The target was DNA-directed RNA polymerase subunit epsilon from Pediococcus.

Target sequence: MIFKVLFQTAAESTPKRETTESIYLEAPTKEDAIQLVEDNTDYNIEFVEPLEGKSLEYEQQSVNYKLTKF

Starting nanobody, numbered sequentially along the chain: EVQLVESGGGLVQPGGSLRLSCAASGRPVSTFNLAWYRQAPGKGRELVAGINRDGITIYADSVKGRFTISRDNAKNTLYLQMNSLRPEDTAVYYCAAGGMDFPVSSLLEEEYYLYWGQGTLVTVSS

This is the structural model for those sequences.
């Protein structure tokens, strides 16, 4: 399953919408997606969204879309 | 790694009081929207109380006036003061933390919570 993960970098201690970044990753579940990010980054995770169907197709149309592999 | 550990559950008589604690590690509680959920046997998990990053609180109708949610940023801990306890308050109570910096509506949606504790049992015996 593809997840969009919204996060702040560790340098940003106060979450803000304008500093929120995102990555895309493949994991079996939301918990696994969270664990992958926790194990491999110092990001402050803000939200994890499963992407499928039309939402996934929309995101994949972006020139900046790519799956993060850890 | 973010971890949440609940404590303070136990057996209490109707009309009694308990204070639940949720110790957080790995990330300041000030960066989270925080909530207490509970799950009674044979029922789904339900919101009890929430507190957003700005300190705005919400409560389930069933606990308004009896329960108080609070946090201590210096101790990195979330609390639930439970007064006037009733048998229907018997449940496993869970601490939950989510990261979205949005209005209080995110406190109502279980899907916005990323990290959960293992729960603490509260039994109110009649």
């Amino acid at each position: 399953m593809i997840f969009k993960v919204l996060f702040q970098t560790a340098a940003e201690s106060t979450p803000k919408r304008e500093t929120t970044e995102s990555i895309y990753l493949e994991a079996p579940t939301k918990e696994d997606a969270i664990q992958l990010v926790e194990d491999n980054t110092d990001y402050n995770i803000e939200f994890v969204e499963p992407l499928e169907g039309k939402s996934l197709e929309y995101e994949q149309q972006s020139v900046n879309y790519k799956l993060t592999k850890f | 790694e973010v971890q949440l550990v609940e404590s303070g559950g136990g057996l209490v008589q109707p009309g009694g009081s308990l204070r639940l604690s949720c110790a957080a590690s790995g990330r300041p509680v000030s960066t989270f929207n925080l909530a207490w959920y509970r799950q009674a046997p044979g029922k789904g998990r339900e919101l009890v109380a929430g507190i957003n990053r700005d300190g705005i609180t919400i409560y389930a109708d069933s606990v308004k006036g009896r329960f108080t949610i609070s946090r201590d940023n210096a101790k990195n801990t979330l609390y639930l003061q439970m007064n006037s306890l009733r048998p229907e308050d018997t449940a496993v109570y869970y601490c939950a933390a989510g990261g979205m910096d949005f209005p209080v509506s995110s406190l109502l949606e279980e899907e916005y919570y990323l990290y959960w504790g293992q729960g603490t049992l509260v039994t109110v015996s009649s």

All structures and changes in binding described here were predicted, and none was measured.

## Round 1: position 114

Threonine in place of the binder's Leu114, in CDR3, was predicted to be strongly deleterious. Leucine had rested against target Ile34, Ile45, Glu46, Phe47 and Val48, whereas the variant could not be placed reliably. A shorter, polar side chain probably covered this largely hydrophobic patch poorly.

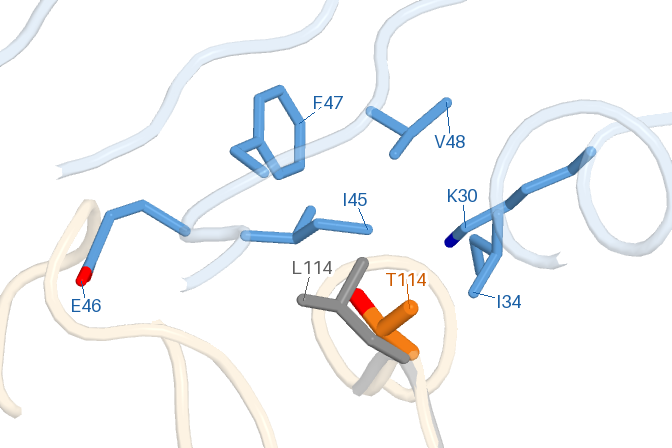
Threonine (orange) in place of Leu114 (gray), overlaid on the parent's pose, with target Ile34, Ile45 and Phe47 in blue. These views use one predicted model apiece and draw its polar contacts as dashes; the discussion ignores those that don't recur across predictions.

## Round 2: positions 99 and 114

With asparagine in place of Gly99 and alanine in place of Leu114, both in CDR3, computed binding went down steeply. Gly99 had formed a backbone-to-backbone hydrogen bond with target Glu46, and the variant had no dependable pose. Losing leucine's bulk might have been sufficient, but the two effects were not separated.

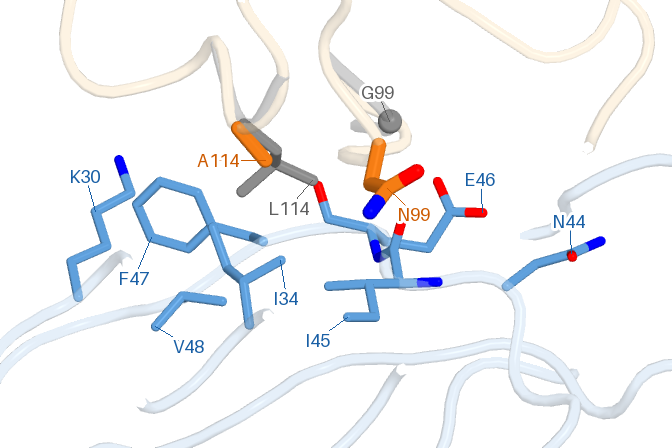
Asparagine in place of Gly99 and alanine in place of Leu114, on the parent's pose, near target Ile34, Glu46 and Phe47.

## Round 3: position 115

Histidine in place of Tyr115, in CDR3, ranked lower than the parent. Tyrosine had lain against target Ile34 and Glu38 and hydrogen-bonded to the latter. The variant's placement was uncertain, but its smaller ring may have been unable to supply both the packing and the reach to the carboxylate.

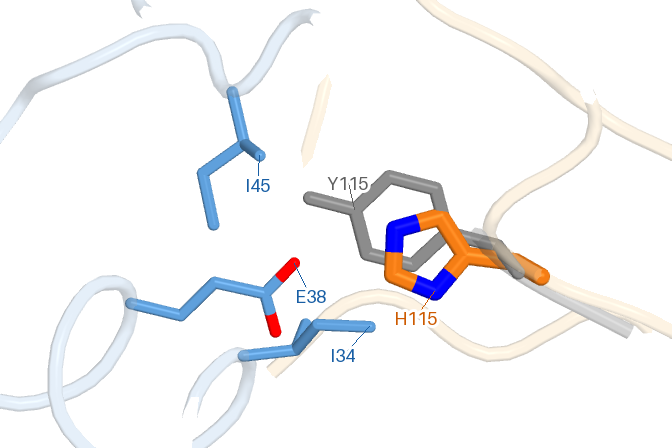
Histidine in place of Tyr115, beside target Ile34, Glu38 and Ile45.

## Round 4: position 27

Serine in place of Arg27, in CDR1, sent computed binding down sharply. Arginine had packed against target Asn44, hydrogen-bonded to the Ile45 backbone and formed a salt bridge with Glu46. No convincing complex emerged with serine, which presumably lacked the length and charge to reproduce these interactions.

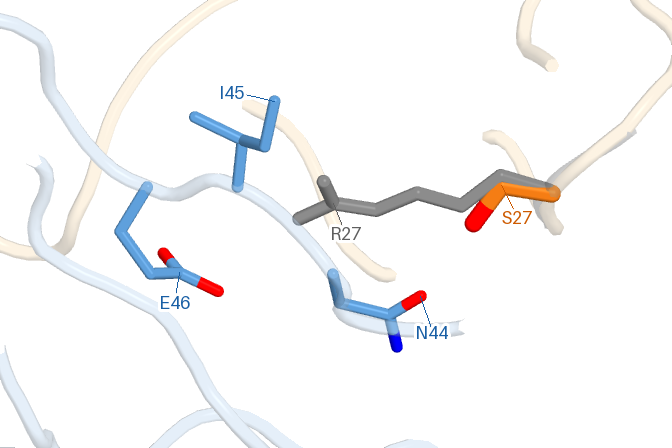
Serine in place of Arg27, on the parent's pose, near target Asn44, Ile45 and Glu46.

## Round 5: position 99

Phenylalanine in place of Gly99 was predicted to be deleterious, and the binding mode became uncertain. Glycine's hydrogen bond to target Glu46 had brought the two backbones close together, probably leaving little room for an aromatic ring.

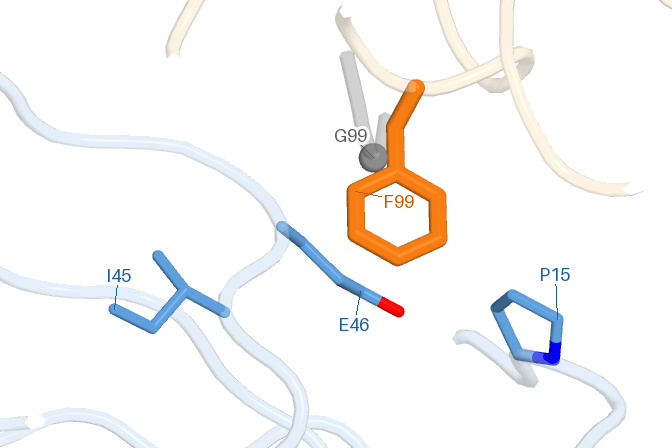
Phenylalanine in place of Gly99, with target Pro15, Ile45 and Glu46.

## Round 6: positions 98 and 99

A variant with alanine in place of Gly98 and serine in place of Gly99 ranked lower and lacked a reliable pose. Unlike its neighbour, Gly98 had made no persistent contact with the target. Either added side chain could have disturbed the approach of CDR3 to target Glu46.

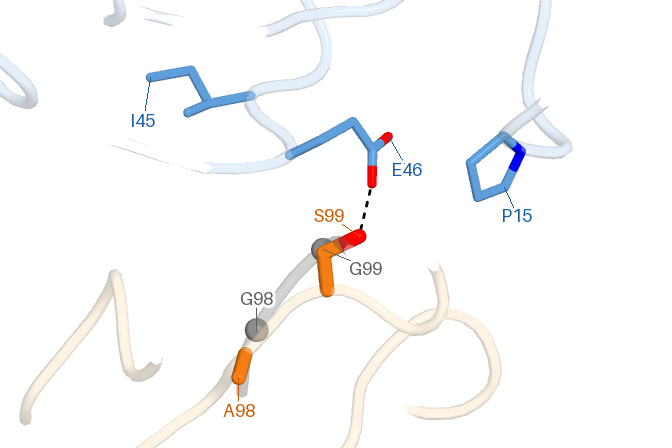
Alanine in place of Gly98 and serine in place of Gly99, near target Pro15, Ile45 and Glu46.

## Round 7: positions 27 and 100

Glutamine in place of Arg27, combined with threonine in place of Met100 in CDR3, ranked far lower. Met100 had packed against target Glu46 and bonded to it backbone to backbone; the variant's contacts could not be assigned. The result was consistent with a need for arginine, as in round 4, although β-branched threonine may have contributed.

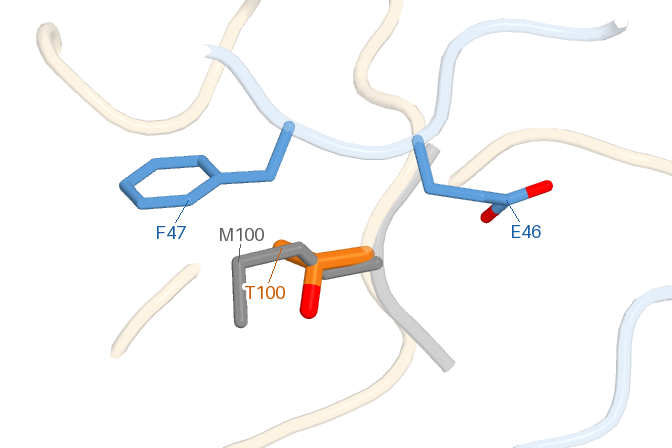
Threonine in place of Met100, on the parent's pose, beside target Glu46 and Phe47.

## Round 8: position 100

Lysine in place of Met100 was predicted to be neutral, and the parent was retained. The backbone hydrogen bond with target Glu46 persisted, while packing shifted from Glu46 to Phe47. This suggested that the backbone mattered more here than the methionine side chain.

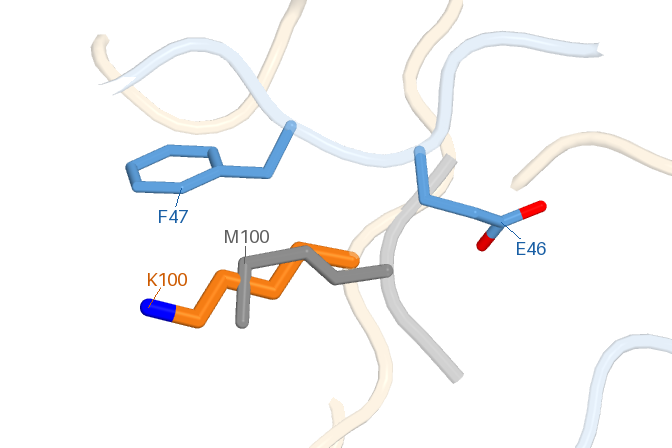
Lysine in place of Met100, with target Glu46 and Phe47.

## Round 9: position 115

Threonine in place of Tyr115 caused a large drop in computed binding and left the pose unresolved. Threonine also carries a hydroxyl, but probably held it too near the backbone to reach target Glu38, and it had no ring to lay against Ile34.

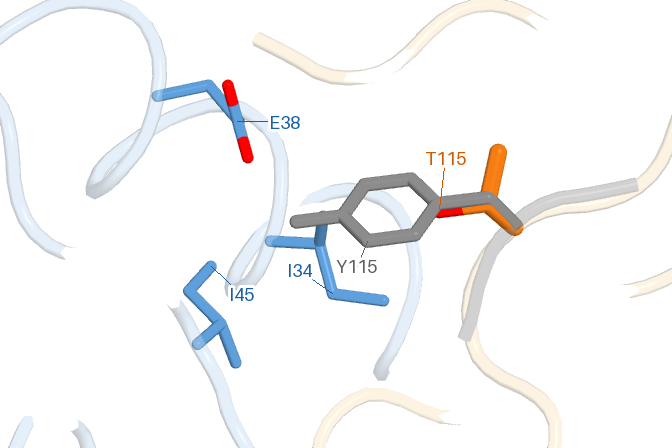
Threonine in place of Tyr115, on the parent's pose, near target Ile34, Glu38 and Ile45.

## Round 10: positions 27 and 102

Asparagine in place of Arg27 and threonine in place of Phe102, in CDR3, were together predicted to be strongly deleterious. Phe102 had leaned on target Arg17, and the variant could not be positioned with confidence. Because replacing Arg27 alone had already been costly, the round revealed little about Phe102.

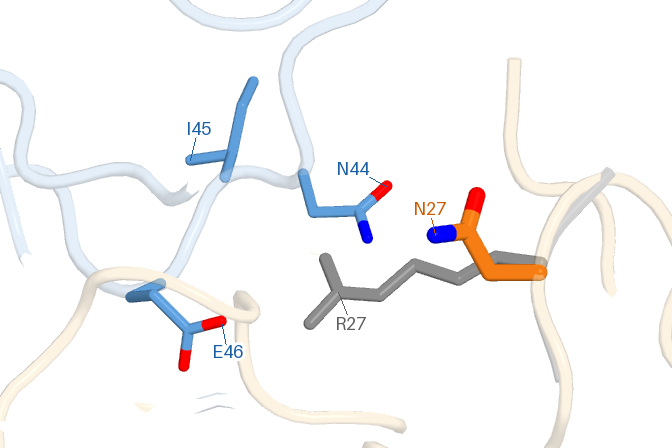
Asparagine in place of Arg27, on the parent's pose, beside target Asn44, Ile45 and Glu46.

## Round 11: position 101

Leucine in place of Asp101, in CDR3, ranked higher and gave the new parent. Aspartate had only grazed target Arg17, whereas leucine hydrogen-bonded through its backbone to target Glu46. Removing a negative charge near that glutamate may have eased the loop's approach.

Neighbouring contacts also shifted. Binder Arg53 exchanged its packing on target Pro15 and its salt bridge with Glu46 for packing and a hydrogen bond with Thr14. Binder Met100 gained contact with Pro15 and lost its bond to the Glu46 backbone.

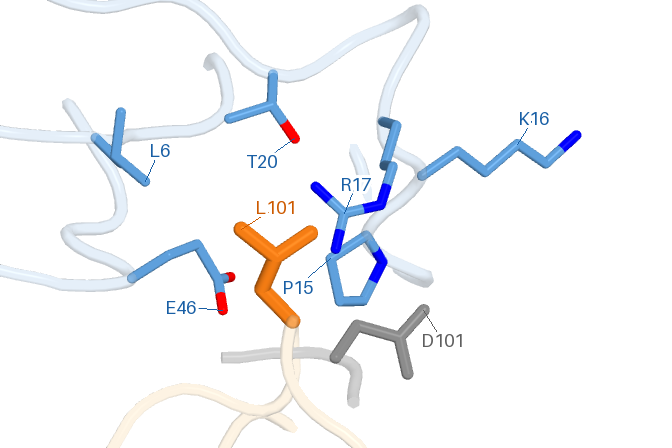
Leucine in place of Asp101, among target Pro15, Lys16, Arg17 and Glu46.

## Round 12: position 99

Alanine in place of Gly99 ranked far below the new parent. Both residues merely brushed target Ile45 and Glu46, so local contacts did not explain the drop. Elsewhere, binder Arg27 lost its salt bridge and Arg53 left target Thr14, although binder Met100 regained its bond to the Glu46 backbone and, like Leu101, added packing. The loop may have required a conformation readily available only to glycine.

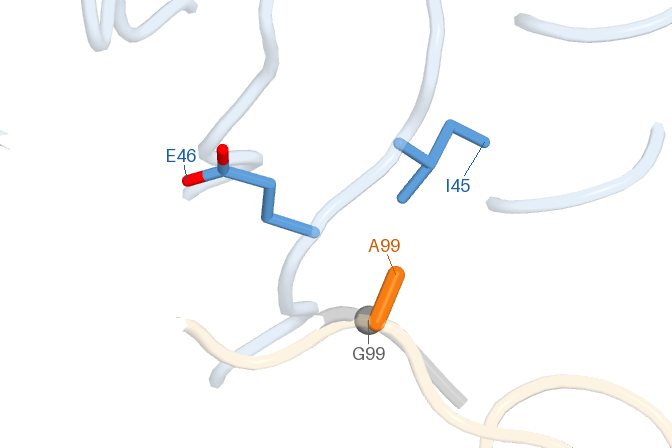
Alanine in place of Gly99, next to target Ile45 and Glu46.

## Round 13: positions 112 and 114

With lysine in place of Tyr112 and tyrosine in place of Leu114, computed binding went down greatly, and no trustworthy pose remained. Both original CDR3 residues had touched target Phe47. Lysine removed an aromatic partner for that ring, and tyrosine may have been too bulky for leucine's site, but neither mutation was tested alone.

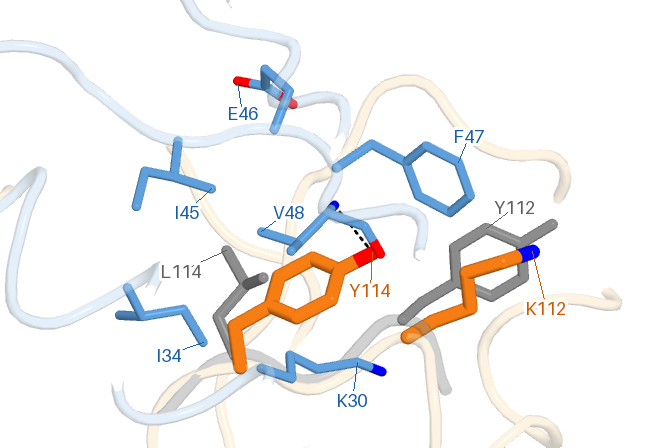
Lysine in place of Tyr112 and tyrosine in place of Leu114, with target Ile34, Ile45 and Phe47.

## Round 14: position 114

Lysine in place of Leu114 was predicted to be highly deleterious, leaving the complex poorly defined. Burying a charge against target Ile34, Ile45 and Phe47 was probably unfavourable, even with Glu46 nearby. Together, the variants at this position pointed to a need for leucine's shape and hydrophobicity.

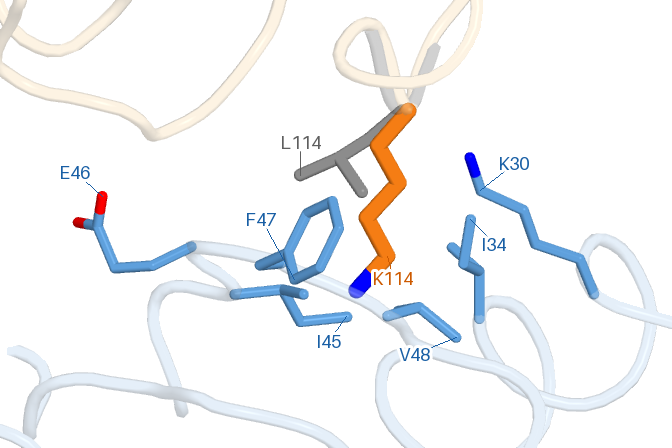
Lysine in place of Leu114, on the parent's pose, among target Ile34, Ile45, Glu46 and Phe47.

## Round 15: position 100

Glycine in place of Met100 was predicted to be beneficial and was carried forward. The position still bonded through its backbone to target Glu46 but no longer touched Pro15. Binder Leu101 now packed against target Pro15 and Lys16, and binder Arg53 returned to Pro15, losing its hydrogen bond to Thr14. Removing the side chain apparently let these residues settle closer.

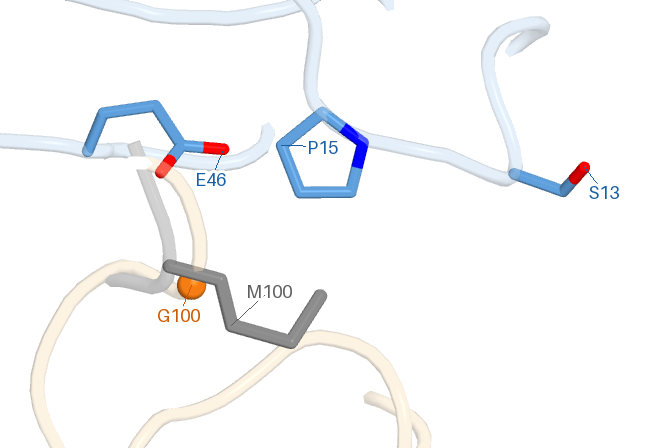
Glycine in place of Met100, near target Ser13, Pro15 and Glu46.

## Round 16: position 112

Phenylalanine in place of Tyr112 left computed binding essentially unchanged and was not adopted. Either ring rested on target Phe47, which implied that the tyrosine hydroxyl was dispensable.

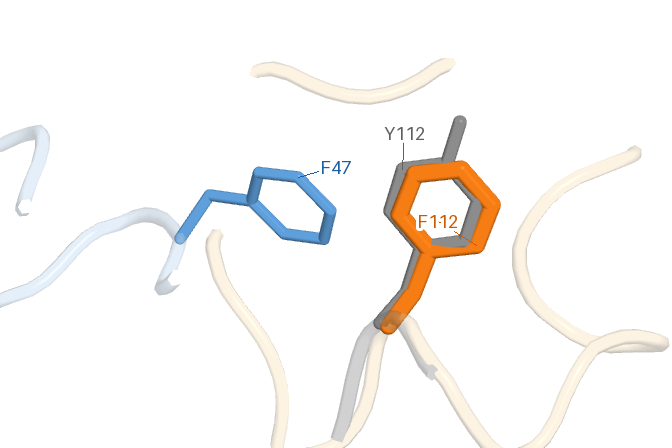
Phenylalanine in place of Tyr112, beside target Phe47.

## Round 17: positions 53 and 113

Histidine in place of Arg53, in CDR2, with isoleucine in place of Tyr113, in CDR3, ranked higher, and both mutations were kept. Histidine preserved the packing on target Pro15, and isoleucine preserved the hydrogen bond from its backbone to target Lys30. Binder Leu114 lost contact with target Val48. These contacts did not account for the gain, which could not be assigned to either mutation.

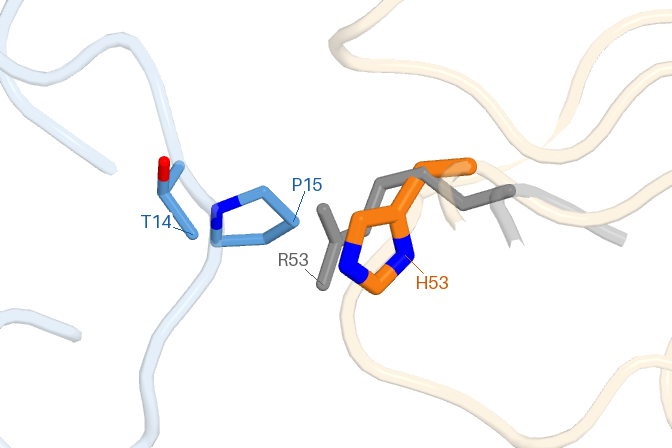
Histidine in place of Arg53, with target Thr14 and Pro15.

## Round 18: positions 101 and 111

Valine in place of Leu101 and alanine in place of Glu111, both in CDR3, were jointly predicted to be neutral, so the parent stood. Valine lost target Pro15 but kept the packing on Lys16, Arg17 and Glu46 and the hydrogen bond to Glu46. Alanine, like glutamate, bonded through its backbone to target Lys30. Binder Gly99 regained its bond with the Glu46 backbone, perhaps offsetting the lost packing.

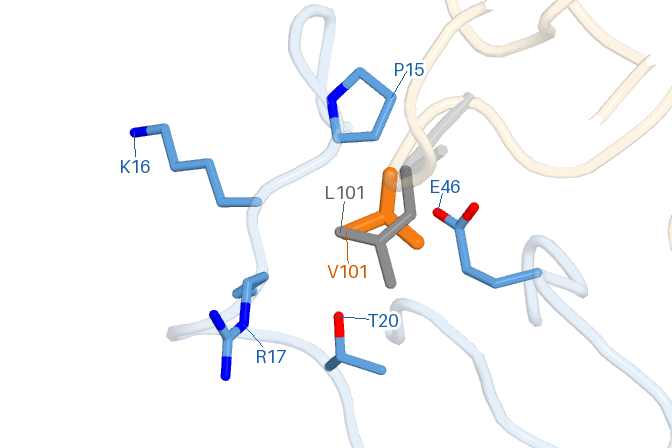
Valine in place of Leu101, among target Pro15, Lys16, Arg17 and Glu46.

## The resulting design and the target's preferences

The best design was that of round 17, which differed from the start by His53, Gly100, Leu101 and Ile113. It ranked far higher than the starting nanobody, and its interface was predicted with confidence.

Final sequence: EVQLVESGGGLVQPGGSLRLSCAASGRPVSTFNLAWYRQAPGKGRELVAGINHDGITIYADSVKGRFTISRDNAKNTLYLQMNSLRPEDTAVYYCAAGGGLFPVSSLLEEEYILYWGQGTLVTVSS

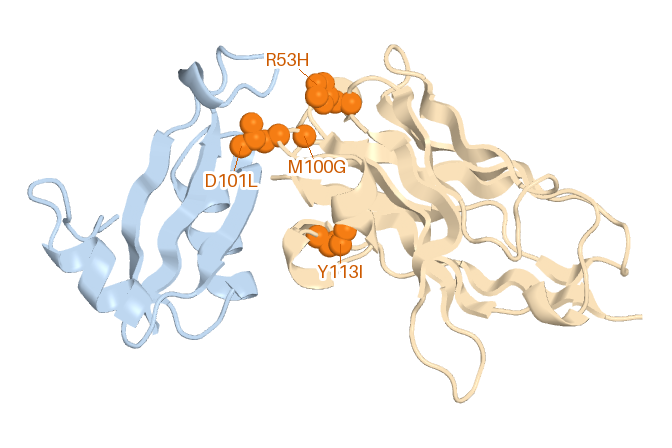
The final complex, with the target pale blue, the binder pale orange and side chains that differ from the start as orange spheres.

The predictions favoured a binder anchored along the target strand from Asn44 to Phe47 and the adjacent helix. Three binder side chains appeared to carry this interface: leucine at 114 for the hydrophobic patch around Ile34, Ile45 and Phe47; tyrosine at 115 to cover Ile34 and bond to Glu38; and arginine at 27 to reach Asn44 and the Ile45 backbone. The arginine's initial salt bridge was not among the final contacts.

Near target Glu46, the predictions favoured hydrogen bonds from the binder's backbone, with glycine at 99 and 100 and an aliphatic residue at 101. Either tyrosine or phenylalanine served at 112, while His53 and Ile113 were supported only as a pair. The results argued against shortening residue 27 or 115, adding a side chain at 99, retaining aspartate at 101, or placing a polar or charged residue at 114.